# Binding a helical face of a DUF4369 domain

How can one small protein cover a surface on which hydrocarbon side chains lie among amides and charges? Burying nonpolar groups is generally favorable, but burying a polar group without a partner costs energy. A largely helical site on a DUF4369 domain-containing protein from a Saprospiraceae bacterium posed this problem for an 83-residue minibinder.

Target sequence: MRFLKKWSLFSCLLGLTFCKAVPFAPNQYEGDMLRFGKGGGITGSVTEFVLSDKGVLYRGEGMMDRTFTKVKSLPRGIFSQMVTNYQVLGLGELEINQPGDLYFFLEYQHEGKTQRLVWGDTRYDPPKNLQLFYKILVEQTKE

Starting binder: QMSLDEKSEKAVYTFNKGFSPDERKGGEKIFKKLVKALKEELKKSENEKNKEEREKLIKESEKAKSLQELQKLILKMVEVLNQ

Structure prediction before any mutation:
């Protein structure tokens, strides 16, 4: 009986550690999410964040096959609030694909459909509401 | 398909109904930050055609207190900023 109790405690600790380390796969995620970040420049690399409808923030870096790991959980309701702001600001009505050498992106997945906005061309002035929303999203990624 | 106003009101209702005071405070901070930043953009605008409306919205933004007032104000501020 003592060995079973010790083994059970070891299994619980292992399970907790393993759950925290599991990568997130946004391309396979069926829930709603906001994906955003930047790419290009000298490295050509992409820094991408995902805010899921569960209020979890993930980060991935690299080229096409980025591995995403949890950064933190945001306060409950922040995802719903960001989606509300996205809709109220009218971002869902935009069609923008104006990348530059350095580019920024914002992607919203809702009910299996995605909308992606890309900007960064220095000759293009993106709408002020898009710039503002992106800045506020990026602020959520800071500790 | 719901209009922008209907989507706004549904999201505010869902936000307020389903969350604790601390959770609502987090969301309210984001809204207040958004309104403050939109106010700054209205102040920077040099569009001569909507100067009076921009000044009116800036004044209204200083009075808004409720989440619903803030959201309705955001709709107007975005419309004017992108003219």
């Amino acid at each position: 009986m003592r060995f079973l109790k010790k083994w059970s405690l070891f299994s619980c600790l292992l399970g907790l550690t393993f759950c925290k380390a599991v990568p997130f796969a946004p391309n396979q995620y069926e829930g709603d999410m906001l994906r955003f970040g930047k790419g290009g420049g000298i490295t050509g690399s992409v820094t991408e964040f995902v805010l899921s409808d569960k209020g979890v923030l993930y980060r991935g870096e690299g080229m096409m096959d980025r591995t995403f790991t949890k950064v933190k959980s945001l306060p409950r309701g922040i995802f719903s609030q960001m989606v509300t702001n996205y809709q109220v600001l009218g971002l869902g009505e935009l069609e923008i694909n104006q990348p530059g050498d350095l580019y920024f992106f914002l992607e919203y997945q809702h009910e299996g459909k995605t909308q992606r906005l890309v900007w960064g061309d220095t000759r293009y002035d993106p709408p002020k509401n898009l710039q503002l929303f992106y800045k506020i999203l990026v602020e959520q990624t800071k500790e | 398909q719901m209009s922008l106003d209907e989507k706004s009101e549904k999201a505010v209702y869902t936000f307020n109904k389903g969350f604790s005071p601390d959770e609502r405070k987090g969301g309210e901070k984001i809204f207040k930050k958004l309104v403050k930043a939109l106010k700054e953009e209205l102040k920077k605008s040099e569009n001569e055609k909507n100067k009076e409306e921009r000044e009116k919205l800036i004044k209204e933004s200083e009075k808004a207190k409720s989440l619903q007032e803030l959201q309705k104000l955001i709709l107007k501020m975005v419309e004017v900023l992108n003219q």

Structures and binding effects alike were computed by a predictive model, and none was measured. Every mutation was made in the binder, and each candidate was compared with the parent sequence, the best design up to that point.

## Helix 2 and the preceding loop

The first candidate was p.Glu23Ser + p.Leu34Tyr, both in helix 2. Glu23 had formed a salt bridge with target Arg76, while Leu34 had rested against target Asn85, Leu89 and Ile136. Judged against the parent sequence, the variant's predicted hold was looser. No reliable pose emerged, so the lost charge and the bulkier ring could not be assessed separately.

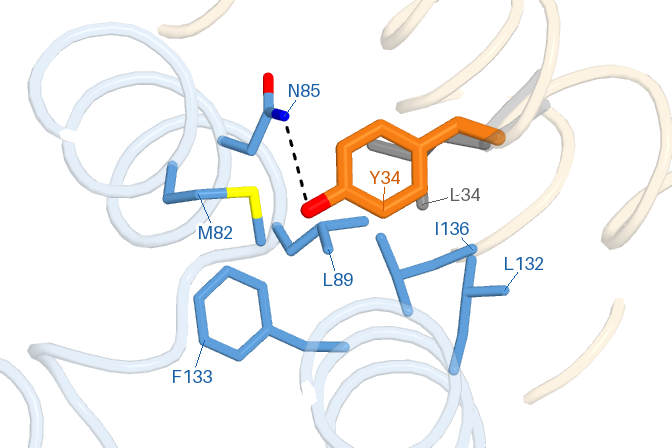
The p.Leu34Tyr site near target Asn85, Leu89 and Ile136, with the old side chain gray, the new one orange and target residues blue. Dashes in these pictures mark polar contacts in a single prediction; the text follows the consensus of the predictions, so the two can differ.

Next, p.Glu23Asp shortened the acid facing target Arg76. The computed comparison ended in a tie, and Glu23 stayed. Aspartate lost the salt bridge but still lay against Arg76 and hydrogen-bonded to its backbone, perhaps a fair exchange.

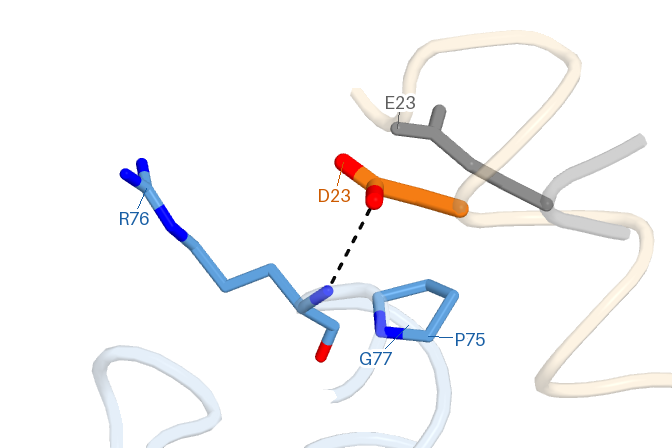
The p.Glu23Asp site with target Pro75, Arg76 and Gly77.

The mutation p.Gly27Leu added a side chain where helix 2 had only grazed target Ile78 and Gln81. This candidate behaved as a compromised binder in the model. With no dependable pose, the contacts offered no explanation.

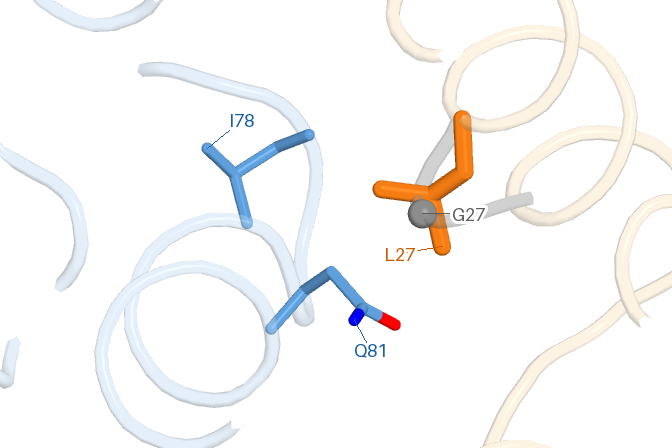
The p.Gly27Leu site with target Ile78 and Gln81.

In p.Phe19Gln + p.Asn82Glu, the loop lost a ring that had lain on target Gly77, and helix 4 lost an amide hydrogen-bonded to target Asn129. The predicted grip was looser than that of the parent sequence. The complex could not be placed with confidence, and either mutation might have been responsible.

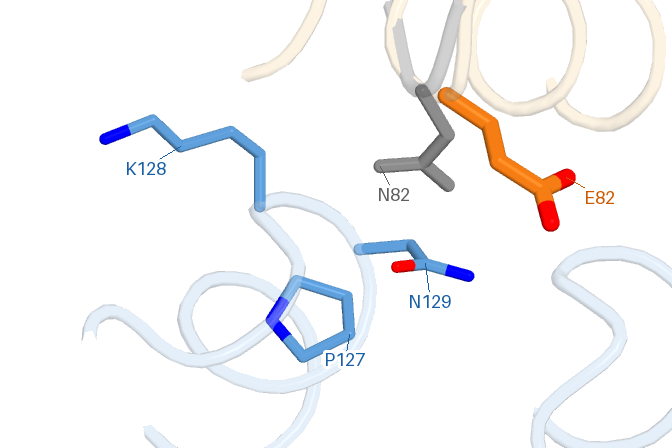
The p.Asn82Glu variant laid onto the earlier design's pose, with target Pro127, Lys128 and Asn129.

## The middle of helix 2 and neighboring helix 1

The candidate p.Phe31Gln + p.Ala37Leu altered two helix 2 positions. Phe31 had only brushed target Gln81, Thr84 and Asn85, and Ala37 had sat against target Leu132. Predicted binding gave a large advantage to the variant, which became the parent sequence. Gln31 leaned on target Gln81 and hydrogen-bonded to Asn85, while Leu37 covered target Leu132, Lys135 and Ile136. Although the binder lost some packing on target Val88 and Leu89, each new residue seemed to match its surroundings, amide against amides and hydrocarbon against hydrocarbon. Their shares of the gain were unknown.

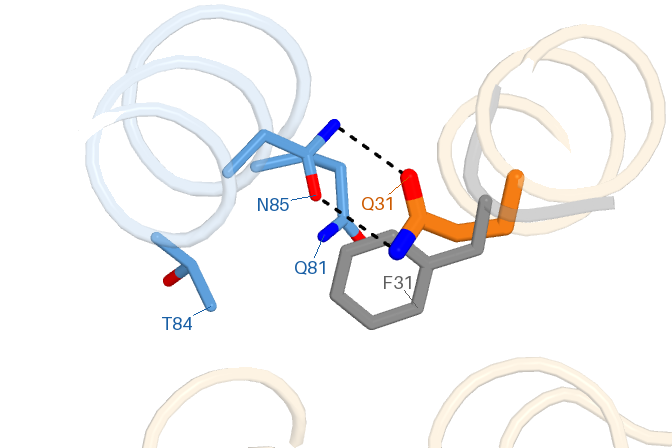
The p.Phe31Gln site with target Gln81, Thr84 and Asn85.

Then p.Gln31Asn + p.Lys33Glu shortened the amide beside target Gln81 and Asn85 and reversed the charge of a lysine paired with target Glu139. The modelled candidate was equivalent to the parent sequence and was not kept. Asn31 hydrogen-bonded to both target amides, and Glu33 settled against target Ile136. The salt bridge was apparently dispensable, unless the added hydrogen bonding offset its loss.

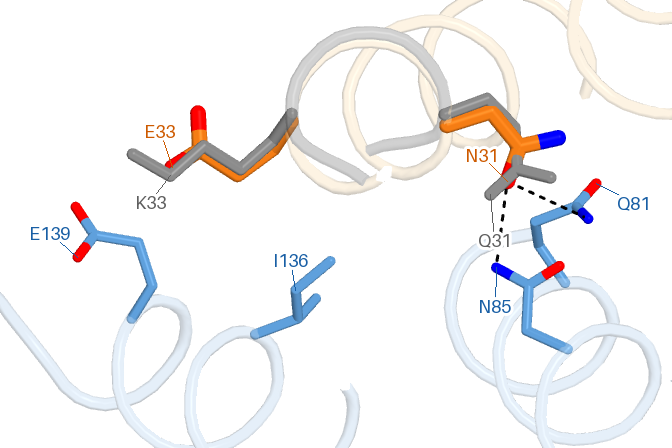
The p.Gln31Asn + p.Lys33Glu sites with target Gln81, Asn85, Ile136 and Glu139.

With p.Leu37Glu, an acid replaced the leucine covering target Leu132, Lys135 and Ile136. The computed hold loosened. Glu37 formed a salt bridge with target Lys135, but gave up the other packing and approached the like charge of target Glu139. The ion pair probably could not repay those costs.

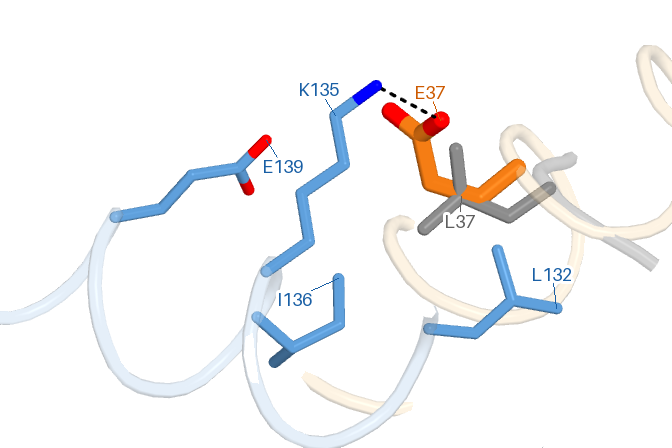
The p.Leu37Glu site with target Leu132, Lys135, Ile136 and Glu139.

The pair p.Phe15Met + p.Leu37Ile changed that same leucine along with a helix 1 ring lying on target Gly77 and Ser80. Here the predicted advantage went to the parent sequence by a wide margin. Met15 lay against target Thr84 instead, and Ile37 retained only target Lys135. Both replacements were nonpolar, suggesting that shape mattered, though neither was tested alone.

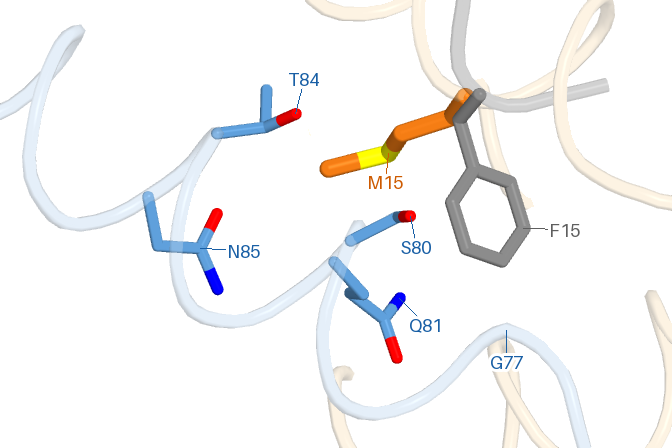
The p.Phe15Met site with target Gly77, Ser80, Gln81, Thr84 and Asn85.

The single mutation p.Gln31Leu removed the amide that met target Gln81 and Asn85. It was modelled as a severely compromised binder, with no trustworthy pose. Leucine resembles glutamine in size but its side chain cannot hydrogen-bond. Together with the phenylalanine and asparagine designs, this suggested that position 31 needed a polar partner for the target's amides.

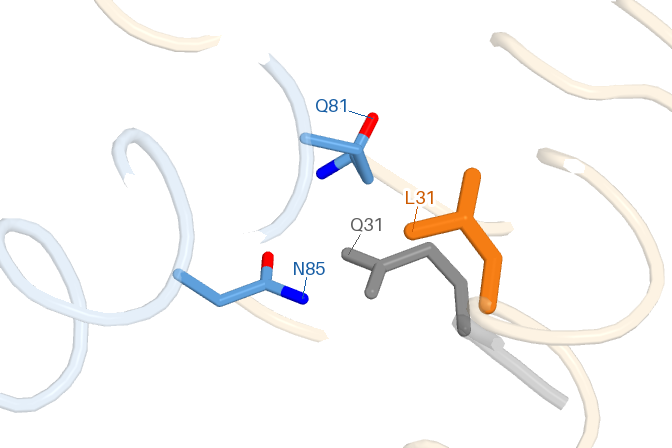
The p.Gln31Leu site with target Gln81 and Asn85.

## The start of helix 1 and the far end of helix 2

In helix 1, p.Ser8Ile replaced a serine with no persistent target contact. The variant's predicted hold was firmer, and it became the parent sequence. Ile8 made no lasting contact either, so the interface did not explain the gain.

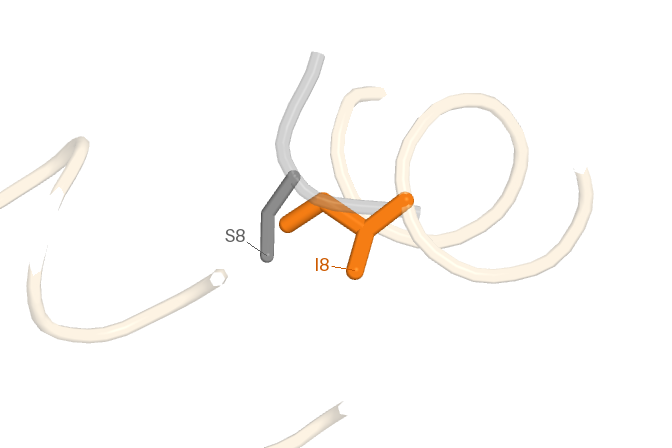
The p.Ser8Ile site, with no target residue close enough to be drawn.

The candidate p.Lys7Phe + p.Leu38Met changed a helix 1 lysine that had not steadily engaged the target and a helix 2 leucine resting on target Leu132. The computed advantage lay with the variant, and both mutations were carried forward. Phe7 spread over target Thr84, Gln87 and Val88, whereas Met38 only skimmed target Leu89 and Leu132. Binder Ile8 now reached target Val88, and binder Phe15 and Gln71 engaged target Gln81, although binder Glu23 lost its packing on target Arg76. Broader coverage by helix 1 was a plausible cause, but neither mutation was isolated.

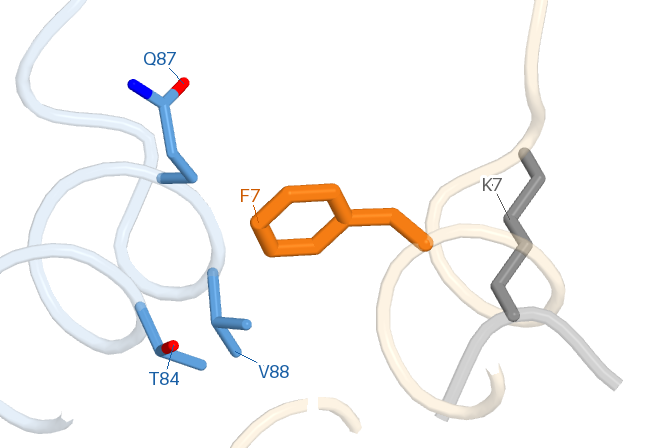
The p.Lys7Phe site with target Thr84, Gln87 and Val88, the old binder laid onto the new pose.

## Helix 4 and the contacts around it

Both mutations in p.Ile74Leu + p.Asn82Glu fell in helix 4. Ile74 had lightly touched target Asn85, Val88 and Leu89, and Asn82 by now only grazed target Asn129. This candidate was predicted to be a badly compromised binder. The new side chains also made marginal contact, while binder Phe7 lost target Val88 and binder Phe15 lost target Ser80 and Gln81. The damage may therefore have been indirect, through the seating of helix 1.

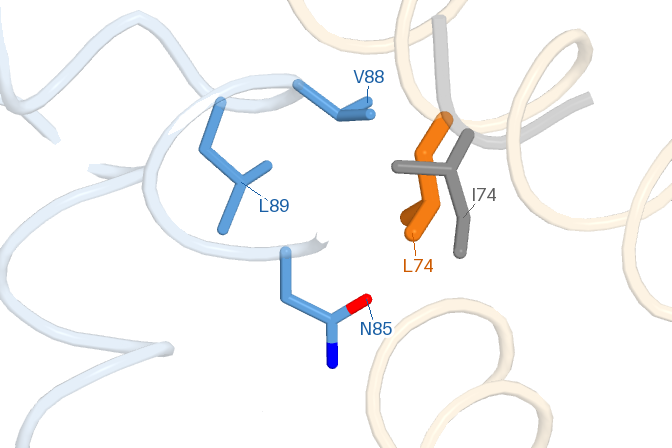
The p.Ile74Leu site with target Asn85, Val88 and Leu89.

In p.Gly27Leu + p.Leu67Met, the helix 2 glycine had brushed target Gly77, Ile78 and Gln81, and the helix 4 leucine had brushed target Gln81. The modelled hold was neither firmer nor looser, so the parent sequence remained. Both replacements fitted more closely against those residues, but binder Phe15 lost its packing, possibly cancelling the gain. Leucine at position 27, unfavorable earlier, was thus tolerated in this different context.

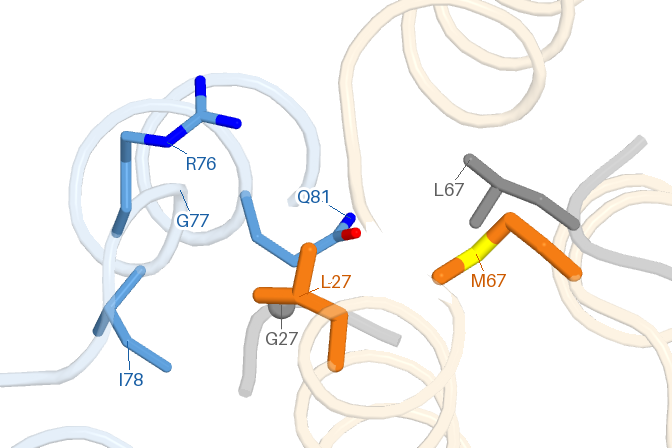
The p.Gly27Leu + p.Leu67Met sites with target Arg76, Gly77, Ile78 and Gln81.

The mutation p.Val78Gly removed a helix 4 side chain lying on target Leu89. The prediction favored the variant, which became the parent sequence. The Gly78 backbone hydrogen-bonded to target Asn129, binder Ile74 took over target Leu89, and binder Met38 settled on target Leu132. Meanwhile, binder Ile30 and Leu37 lost target Met82 and Leu132, respectively. Glycine usually destabilizes helices, but here it may have allowed a closer approach.

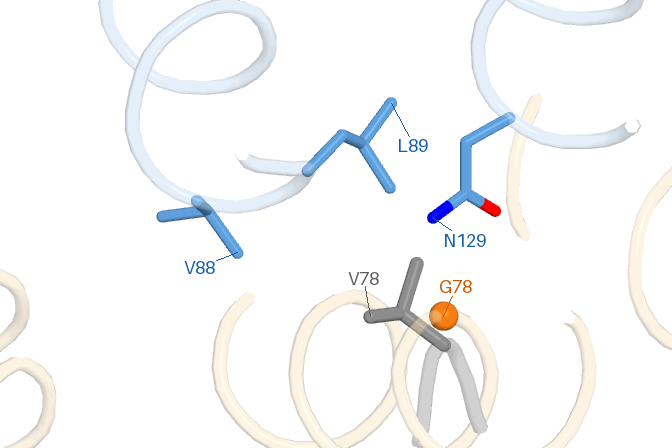
The p.Val78Gly site with target Val88, Leu89 and Asn129.

Nearby, p.Leu75Tyr enlarged a residue resting on target Val88. The candidate behaved as an equivalent binder in the model and was not adopted. Tyr75 kept that contact while binder Ile8 lost its own with Val88, so the extra bulk seemingly added nothing overall.

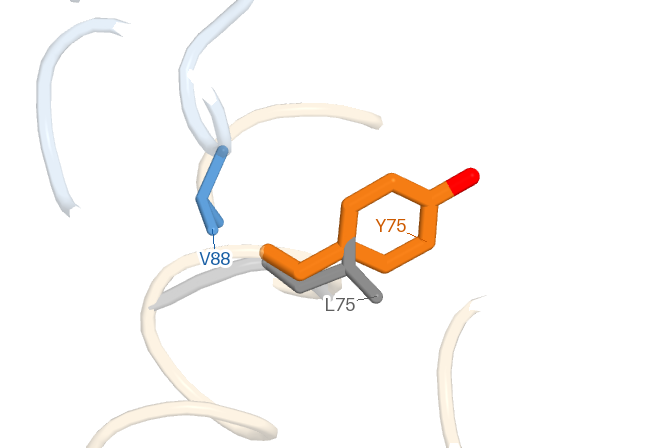
The p.Leu75Tyr site with target Val88.

The pair p.Phe19Leu + p.Leu34Met replaced the loop ring against target Arg76 and Ser80 and the helix 2 leucine against target Asn85 and Ile136. The predicted hold was looser than that of the parent sequence. Leu19 only skimmed target Ser80 and Gln81, and Met34 traded target Asn85 for Leu132. Despite some new packing elsewhere, binder Phe7 and Ile8 both lost target Val88. Weaker loop contact or a shifted helix 1 could have accounted for the result.

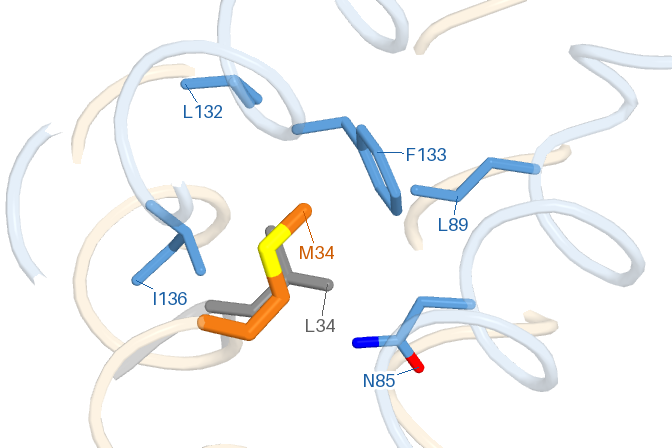
The p.Leu34Met site with target Asn85, Leu89, Leu132, Phe133 and Ile136.

## The interface as a whole

The best design carried p.Lys7Phe + p.Ser8Ile + p.Phe31Gln + p.Ala37Leu + p.Leu38Met + p.Val78Gly. It was predicted to bind far better than the starting binder, with a confidently modelled interface.

Final binder: QMSLDEFIEKAVYTFNKGFSPDERKGGEKIQKKLVKLMKEELKKSENEKNKEEREKLIKESEKAKSLQELQKLILKMGEVLNQ

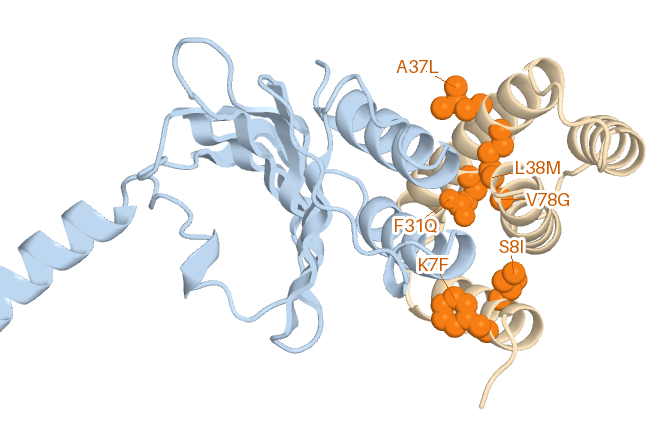
The final complex, with the target pale blue, the binder pale orange and side chains differing from the start shown as orange spheres.

The predictions favored a polar center surrounded by well-fitted nonpolar side chains. At the center, binder position 31 called for an amide facing target Gln81 and Asn85, supported by binder Gln71. Binder Leu34, Leu37 and Met38 covered the target patch around Leu132 and Ile136. Binder Phe7, Ile8, Ile74 and Leu75 covered target Val88 and Leu89, while glycine at binder position 78 brought the backbone to target Asn129. At the other end, binder Phe15 and Phe19 lay along target Arg76 to Gln81, and either acid served at binder position 23.

The predictions most clearly disfavored leucine at binder position 31 and glutamate at 37. They also argued for caution in replacing binder Phe15, Phe19, Leu34, Ile74 or Asn82, although those residues were changed only in pairs. Added contacts were not always a predicted gain when packing elsewhere was lost.